# Reshaping a minibinder against a bacterial DNA methylase

A lone tryptophan stood out at this site on a bacterial DNA methylase. It shared a helix with exposed leucine and isoleucine side chains, just after a short polar loop. The binder was a 67-residue miniprotein with two helices.

Target sequence: MIKKFIPYDPKLKERARNLRLNSTLAEILLWKYLSGKQLEGYKFHRQKPLYRYIVDFFCSELMLAIEVDGISHDGKIHYDNQRQKFLESNDIKFLRFTENQVKCHMEGVWEVINDWIKHHKEG

Starting binder: GESEEEKEEKRKQYENLKKNYEEIKKYYRQVASSSGSSSDAKLIKILKEQLKILEKMIKEAKAKIQQ

The two are predicted to dock like this:
């Protein structure tokens, strides 16, 4: 399947850049494992603009967004539900983890991601 | 002019940067003190670079509050 181009609001470019500059510890730790095609050769981008939103990590080949729940989005459950529903209606899949899972239980996080990819490949 | 909400936003941004910086610094000290696997060298470099970026952002955010 040919990779789908996903448009985004160009105003998000600067915001995405600023988010990359102010990475949290949890984002740094997870990026260490996702970067460099270490996950079966899949390429992830961090702070990826998609439509009018930015996701923490995204692989276009998998159409997979991986998110670490952070302070900037915590407590706005209604907004997060609307954002996720919109992106899911555009074929984007989500895996979500807490900061604590990433900081303290990374082996479990990695197992969930690998299991997701295995299931995705098996159909 | 600048509203009270805009002033509070700048203060929150500054405090969030400091909180992020202190958490990363604490973790960096733990990794650096635990000595010597080569897998830790890449992480240590990433953490050092992030701390330098945050130091600059904190200085800039502080200056904006003091204007």
């Amino acid at each position: 399947m040919i990779k789908k181009f996903i448009p985004y609001d160009p105003k998000l470019k600067e915001r995405a850049r600023n988010l990359r500059l102010n990475s949290t510890l949890a984002e740094i730790l997870l990026w260490k494992y996702l970067s460099g095609k270490q996950l079966e050769g899949y390429k992830f981008h961090r702070q990826k603009p998609l439509y009018r939103y930015i996701v923490d990590f995204f692989c276009s080949e998998l159409m997979l967004a991986i998110e670490v729940d952070g302070i900037s989005h915590d407590g706005k459950i209604h907004y997060d539900n609307q954002r996720q529903k919109f992106l899911e209606s555009n074929d984007i899949k989500f895996l979500r983890f807490t900061e604590n899972q990433v900081k303290c239980h990374m082996e479990g996080v990695w197992e969930v991601i690998n299991d997701w990819i295995k299931h995705h490949k098996e159909g | 002019g600048e509203s009270e909400e805009e002033k509070e936003e700048k203060r929150k941004q500054y405090e969030n940067l400091k909180k992020n910086y202190e958490e990363i610094k604490k973790y960096y000290r733990q990794v650096a003190s635990s000595s010597g696997s080569s897998s830790d060298a890449k992480l240590i470099k990433i953490l050092k670079e992030q701390l330098k970026i945050l130091e600059k952002m904190i200085k800039e955010a502080k200056a904006k509050i003091q204007q």

All structures and outcomes here were computed by a predictive model, and none was confirmed by experiment.

Initially, the binder's first helix laid Glu23, Ile24 and Tyr27 against target Leu25, while binder Asn20 hydrogen-bonded to the polar loop. From the second helix, Leu43 rested on target Leu29 and Lys32, and binder Gln50, Ile53 and Met57 gathered around target Leu21. This was the first working design.

## Y27F/L47I/L54F

Scoring Y27F/L47I/L54F suggested far poorer predicted binding. Without its hydroxyl, binder residue 27 still lay on target Leu25 and Leu29, and binder Phe54 met target Asn22 as leucine had. Binder position 47 lost its faint contacts, while binder Asn20 traded a hydrogen bond to the target's Ser23 backbone for contact with Thr24. These modest shifts did not readily explain so large a drop.

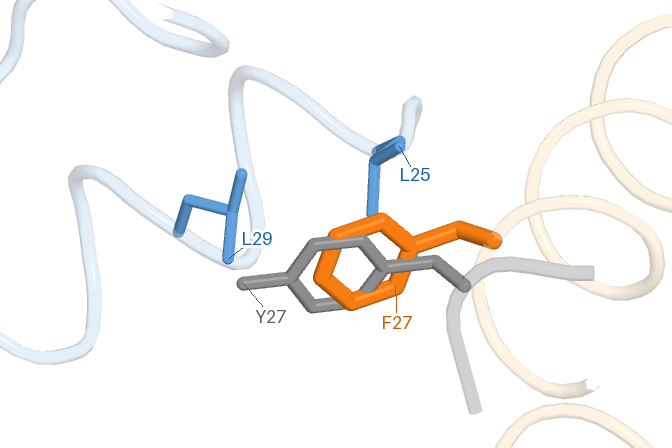
Y27F beside target Leu25 and Leu29, with the old side chain gray, the new one orange and target residues blue. Only one of the repeated predictions is pictured each time, with dashes for its possible hydrogen bonds; the description keeps to bonds found in a majority of the models.

## I24F/K42Q/Q50H

Per the model, I24F/K42Q/Q50H probably impaired recognition severely. Binder Phe24 extended isoleucine's reach to target Ser23 and Thr24. Binder His50 kept glutamine's hydrogen bond to the target's Leu21 backbone and also bonded to that of Ser23. Binder Gln42 grazed target Lys32, and binder Leu54 left target Asn22. Added contacts thus brought no benefit, perhaps because rigid rings fitted poorly beside the loop.

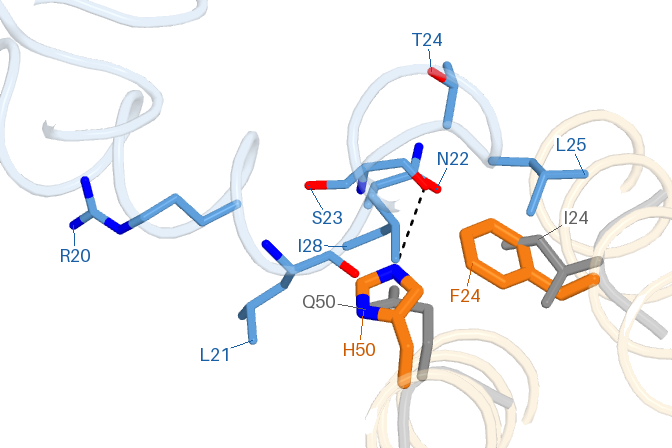
Q50H and I24F near target Leu21, Ser23, Leu25 and Ile28.

## L47I/Q50L/M57V

With L47I/Q50L/M57V in its second helix, the modelled binder appeared to fall far short of the working design, and it could not be placed reliably on the target. Leucine lacks the amide with which binder Gln50 had bonded to target Leu21, and valine may have been too short to replace binder Met57 against that same residue.

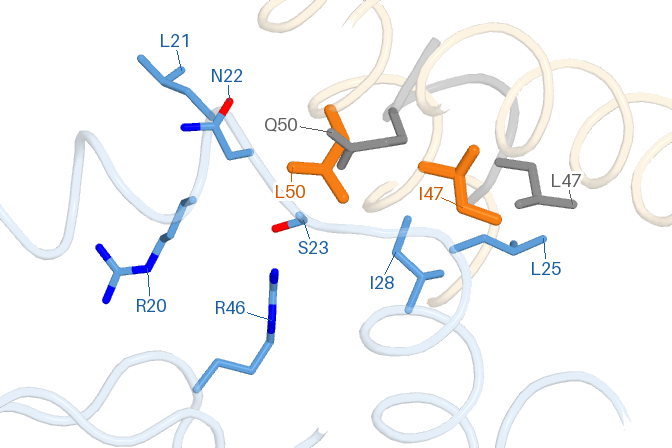
Q50L and L47I near target Leu21, Leu25 and Ile28.

## I24E/K42Y/L54F

Had I24E/K42Y/L54F gone ahead, the working design would have been by far the better predicted binder. No trustworthy complex emerged. Binder Ile24 had covered target Leu25 and Ile28, so glutamate there plausibly meant burying a charge against hydrocarbon, though the second-helix swaps could also have contributed.

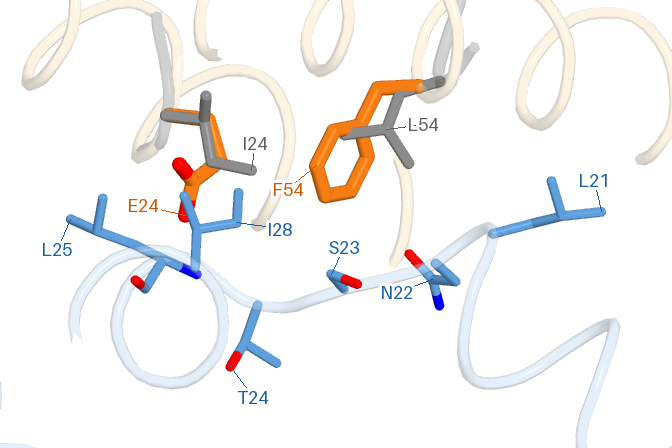
I24E and L54F, laid onto the earlier pose, near target Asn22, Leu25 and Ile28.

## E23A/L43N/Q50K

With E23A/L43N/Q50K, the binder was predicted to grip far worse, and its placement was uncertain. Alanine could not keep binder Glu23's salt bridge to target Lys103. Asparagine put a polar group where binder Leu43 had met target Leu29, and lysine brought charge to a position facing target Ile28. Any of these might have hurt.

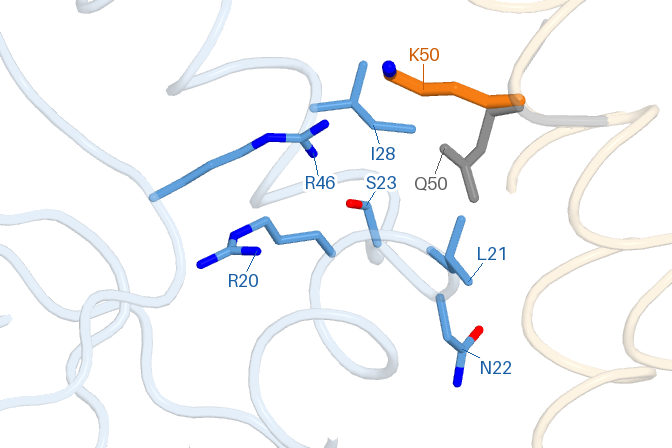
Q50K, laid onto the earlier pose, near target Leu21, Ile28 and Arg46.

## K19I/I24L/I46R

Scoring K19I/I24L/I46R suggested much weaker predicted binding, with no dependable arrangement to inspect. Binder Lys19 had made no lasting contact, whereas binder Ile24 and, faintly, Ile46 had touched target Ile28. Altered branching or a new charge beside that nonpolar residue may have spoiled the fit.

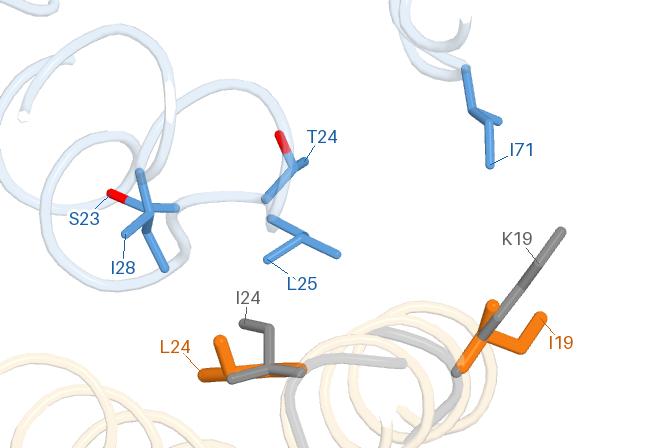
I24L and K19I, laid onto the earlier pose, with target Leu25, Ile28 and Ile71.

## E23L/K42F/L54Y

Per the model, E23L/K42F/L54Y probably damaged recognition badly. The binder found no convincing position. Leucine at binder position 23 forfeited the charge pairing with target Lys103, and tyrosine at 54 may have crowded target Asn22. Binder Lys42 had held no regular contact to lose.

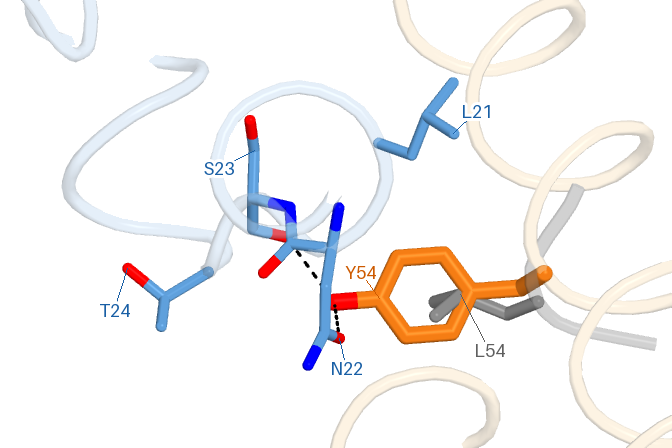
L54Y beside target Leu21, Asn22, Ser23 and Thr24.

## E23F/L54F/M57H

With E23F/L54F/M57H in place, the binder appeared to trail the working design by a wide margin in predicted binding. The complex was again unresolved. The salt-bridging glutamate was gone, and rings replaced the more flexible side chains facing target Leu21 and Asn22, both plausible costs.

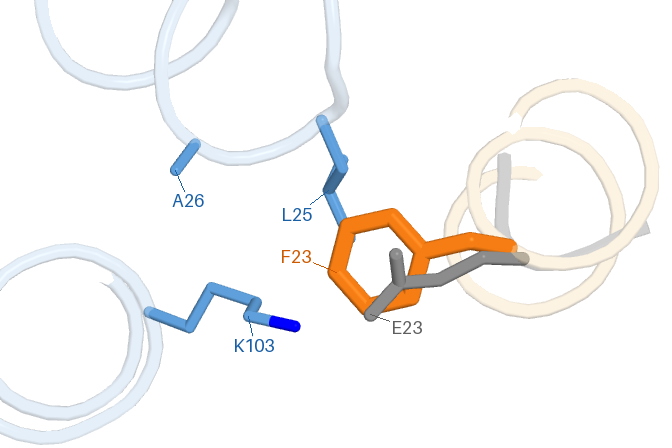
E23F, laid onto the earlier pose, near target Leu25, Ala26 and Lys103.

## S39G/I46M/L54T

If S39G/I46M/L54T went ahead, the working design was expected to be outperformed, and this variant replaced it. Binder Ile46 had only brushed target Ile28, but Met46 spread across the target's Ile28, Trp31 and Lys32. Methionine's long, pliable side chain suits such a surface of aromatic and aliphatic carbon.

In the binder's loop, Gly39 made a backbone hydrogen bond to target Lys32, which serine had scarcely reached. Binder Thr54 and Leu17 eased away from target Asn22, while binder Gln50 gained contact with target Ser23. No single swap could be credited.

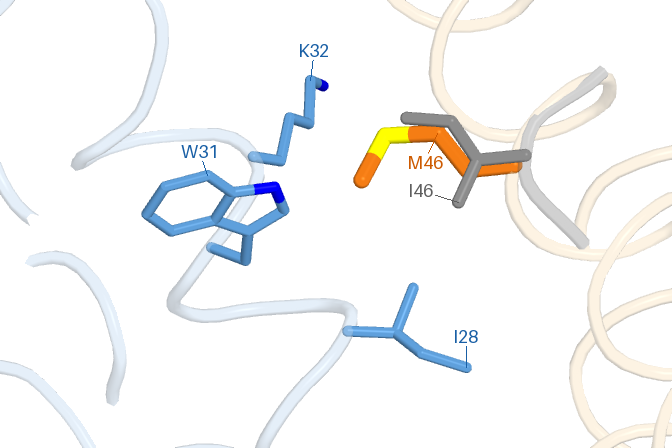
I46M against target Ile28, Trp31 and Lys32.

## Y27H/M57F/E60M

With Y27H/M57F/E60M, the computed grip was far worse than the new working design's. Binder His27 still lay on target Leu25 and Leu29, binder Phe57 kept methionine's contacts with target Leu21 and Asn22, and binder position 60 stayed clear. The contacts left this loss unexplained.

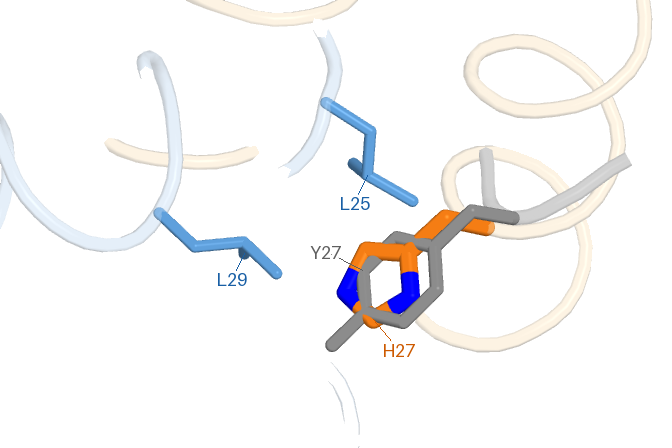
Y27H beside target Leu25 and Leu29.

## Y27L/M46Q/Q50S

Scoring Y27L/M46Q/Q50S pointed to far poorer predicted binding and gave no credible complex. Glutamine made binder position 46 polar where methionine had met target Trp31, and serine at 50 was probably too short to reach the target's Leu21 backbone. The binder also lost its ring over target Leu25 and Leu29.

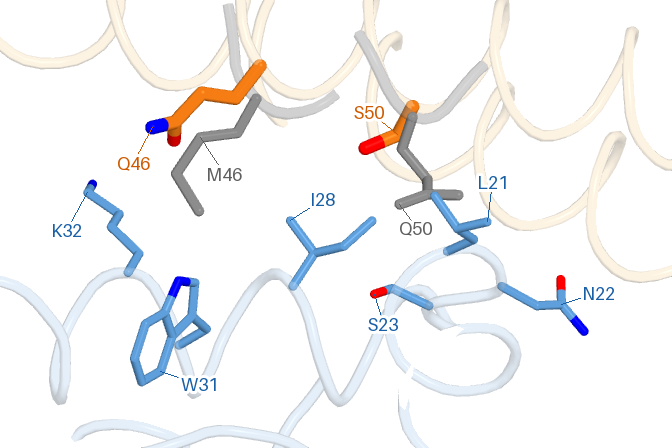
Q50S and M46Q, laid onto the earlier pose, near target Leu21, Ile28 and Trp31.

## E2L/E22A/G36S

Per the model, E2L/E22A/G36S probably left recognition intact, and the swaps were not kept. Binder positions 2 and 36 lay in loops and 22 in the first helix, all without steady target contact before or after. Binder Leu17 and Asn20 gained contact with the target's loop, to no evident advantage.

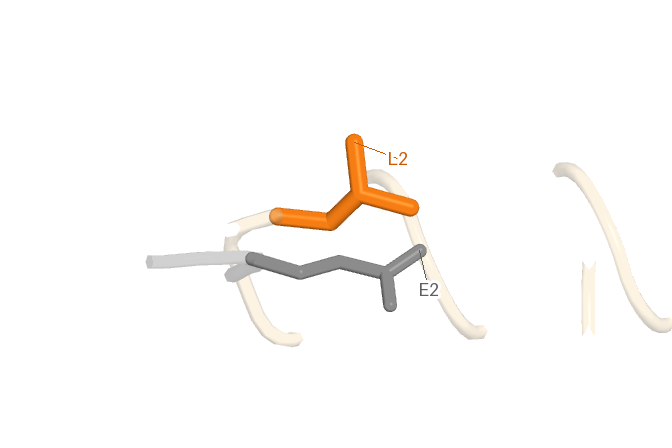
E2L, with no target residue close enough to draw.

## S35G/M57L/K64E

With S35G/M57L/K64E in place, the modelled binder appeared roughly to match the working design, which was retained. Binder Leu57 covered target Leu21 and Asn22 as methionine had, suggesting that a similar nonpolar side chain could serve. Binder positions 35 and 64 remained outside the interface.

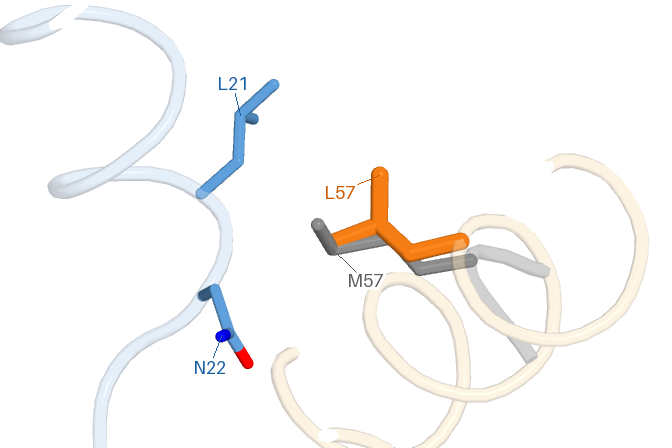
M57L beside target Leu21 and Asn22.

## L17A/I53K/M57F

If L17A/I53K/M57F went ahead, the working design was predicted to be surpassed, so these swaps were carried forward. Binder Phe57 held on to target Leu21 and Asn22, and its broad ring also reached target Asn18. Binder Lys53 kept isoleucine's contact with target Leu21, presumably through its hydrocarbon stem, despite the like charge of target Arg46 nearby. Binder Ala17, like leucine before it, only skimmed target Asn22.

Hydrogen bonds to the target's backbone shifted too: binder Asn20 moved from target Ser23 to Asn22, and binder Gln50 added target Arg20. The swaps may have jointly reseated the binder along this stretch.

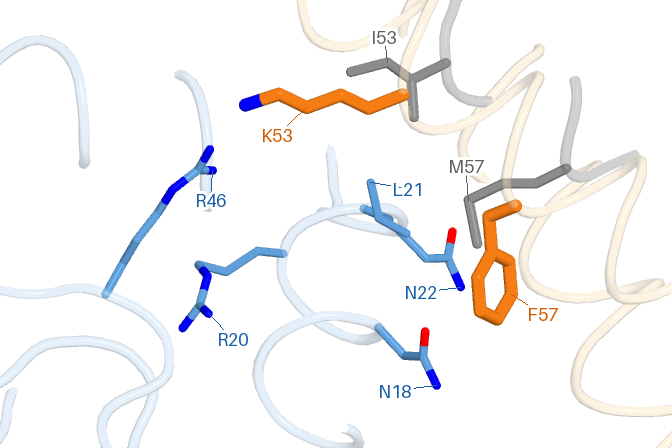
M57F and I53K near target Asn18, Leu21, Asn22 and Arg46.

## N20L/M46Y/T54Y

With N20L/M46Y/T54Y, the binder was expected to grip far less well. Binder Asn20 and Thr54 had been hydrogen-bonding to target Asn22 and Leu21 respectively. Their replacements lost those bonds and both leaned on target Ile28. Binder Tyr46 bonded to the target's Ile28 backbone but abandoned Trp31, and binder Glu23 lost target Leu25 and Lys103. The new packing apparently could not replace the polar anchors.

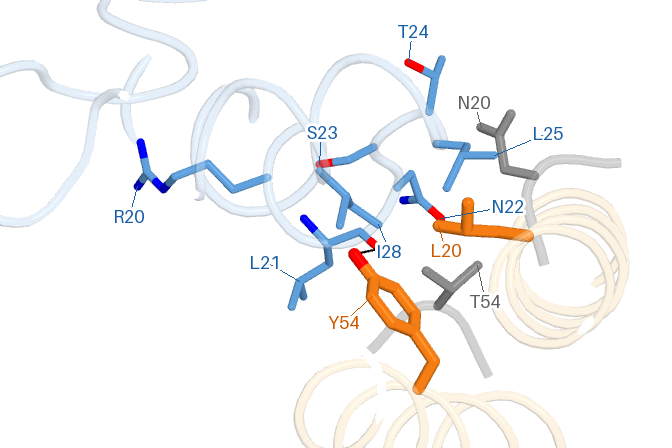
N20L and T54Y near target Leu21, Asn22, Thr24 and Ile28.

## K12A/Y27H/G36S

Scoring K12A/Y27H/G36S suggested essentially unchanged predicted binding, and the working design stood. Binder His27 kept target Leu25 but released Leu29, binder Gln50 gained a hydrogen bond to target Arg46, and binder positions 12 and 36 stayed clear. Since Y27H and M57F had now each been tolerated, the earlier Y27H/M57F/E60M loss may have reflected E60M, the combination or the different background.

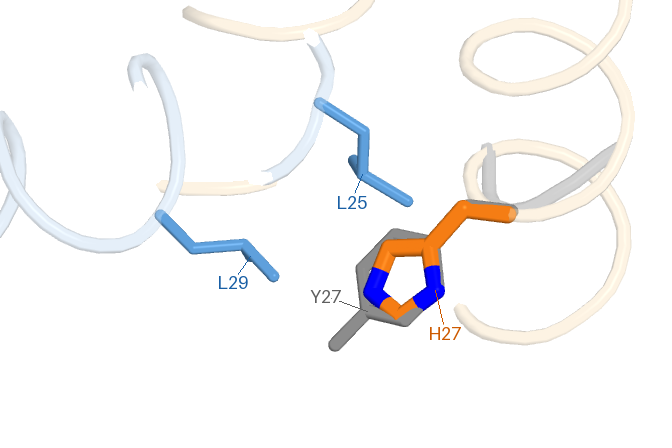
Y27H with target Leu25 and Leu29.

## The final design

The best design carried S39G/I46M/L54T and L17A/I53K/M57F. It was predicted to bind far better than the start, with a confidently modelled interface.

Final binder: GESEEEKEEKRKQYENAKKNYEEIKKYYRQVASSSGSSGDAKLIKMLKEQLKKTEKFIKEAKAKIQQ

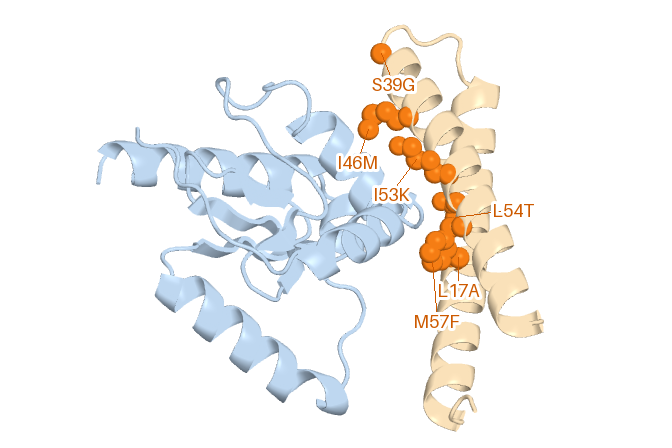
The final complex, with the target pale blue, the binder pale orange and side chains changed from the start as orange spheres.

## What this target wants from a binder

The predictions favored nonpolar cover for the target's Leu25, Ile28, Leu29 and Trp31, supplied by binder Ile24, a ring at 27, Leu43 and a flexible Met46. Target Leu21 suited a nonpolar partner at binder position 57, phenylalanine in the best design.

They also favored neutral hydrogen-bonding groups, binder Asn20, Gln50 and Thr54, along the target's backbone from Arg20 to Asn22. At the edges, binder Glu23 paired with target Lys103, and binder Lys42 bonded to target Lys32 and Ser35.

Because swaps always came in groups, the cautions are inferences. Still, every variant that replaced binder Asn20, Glu23, Ile24 or Gln50, placed a polar or charged side chain at 46, or put an aromatic ring at 54 was predicted to bind far worse.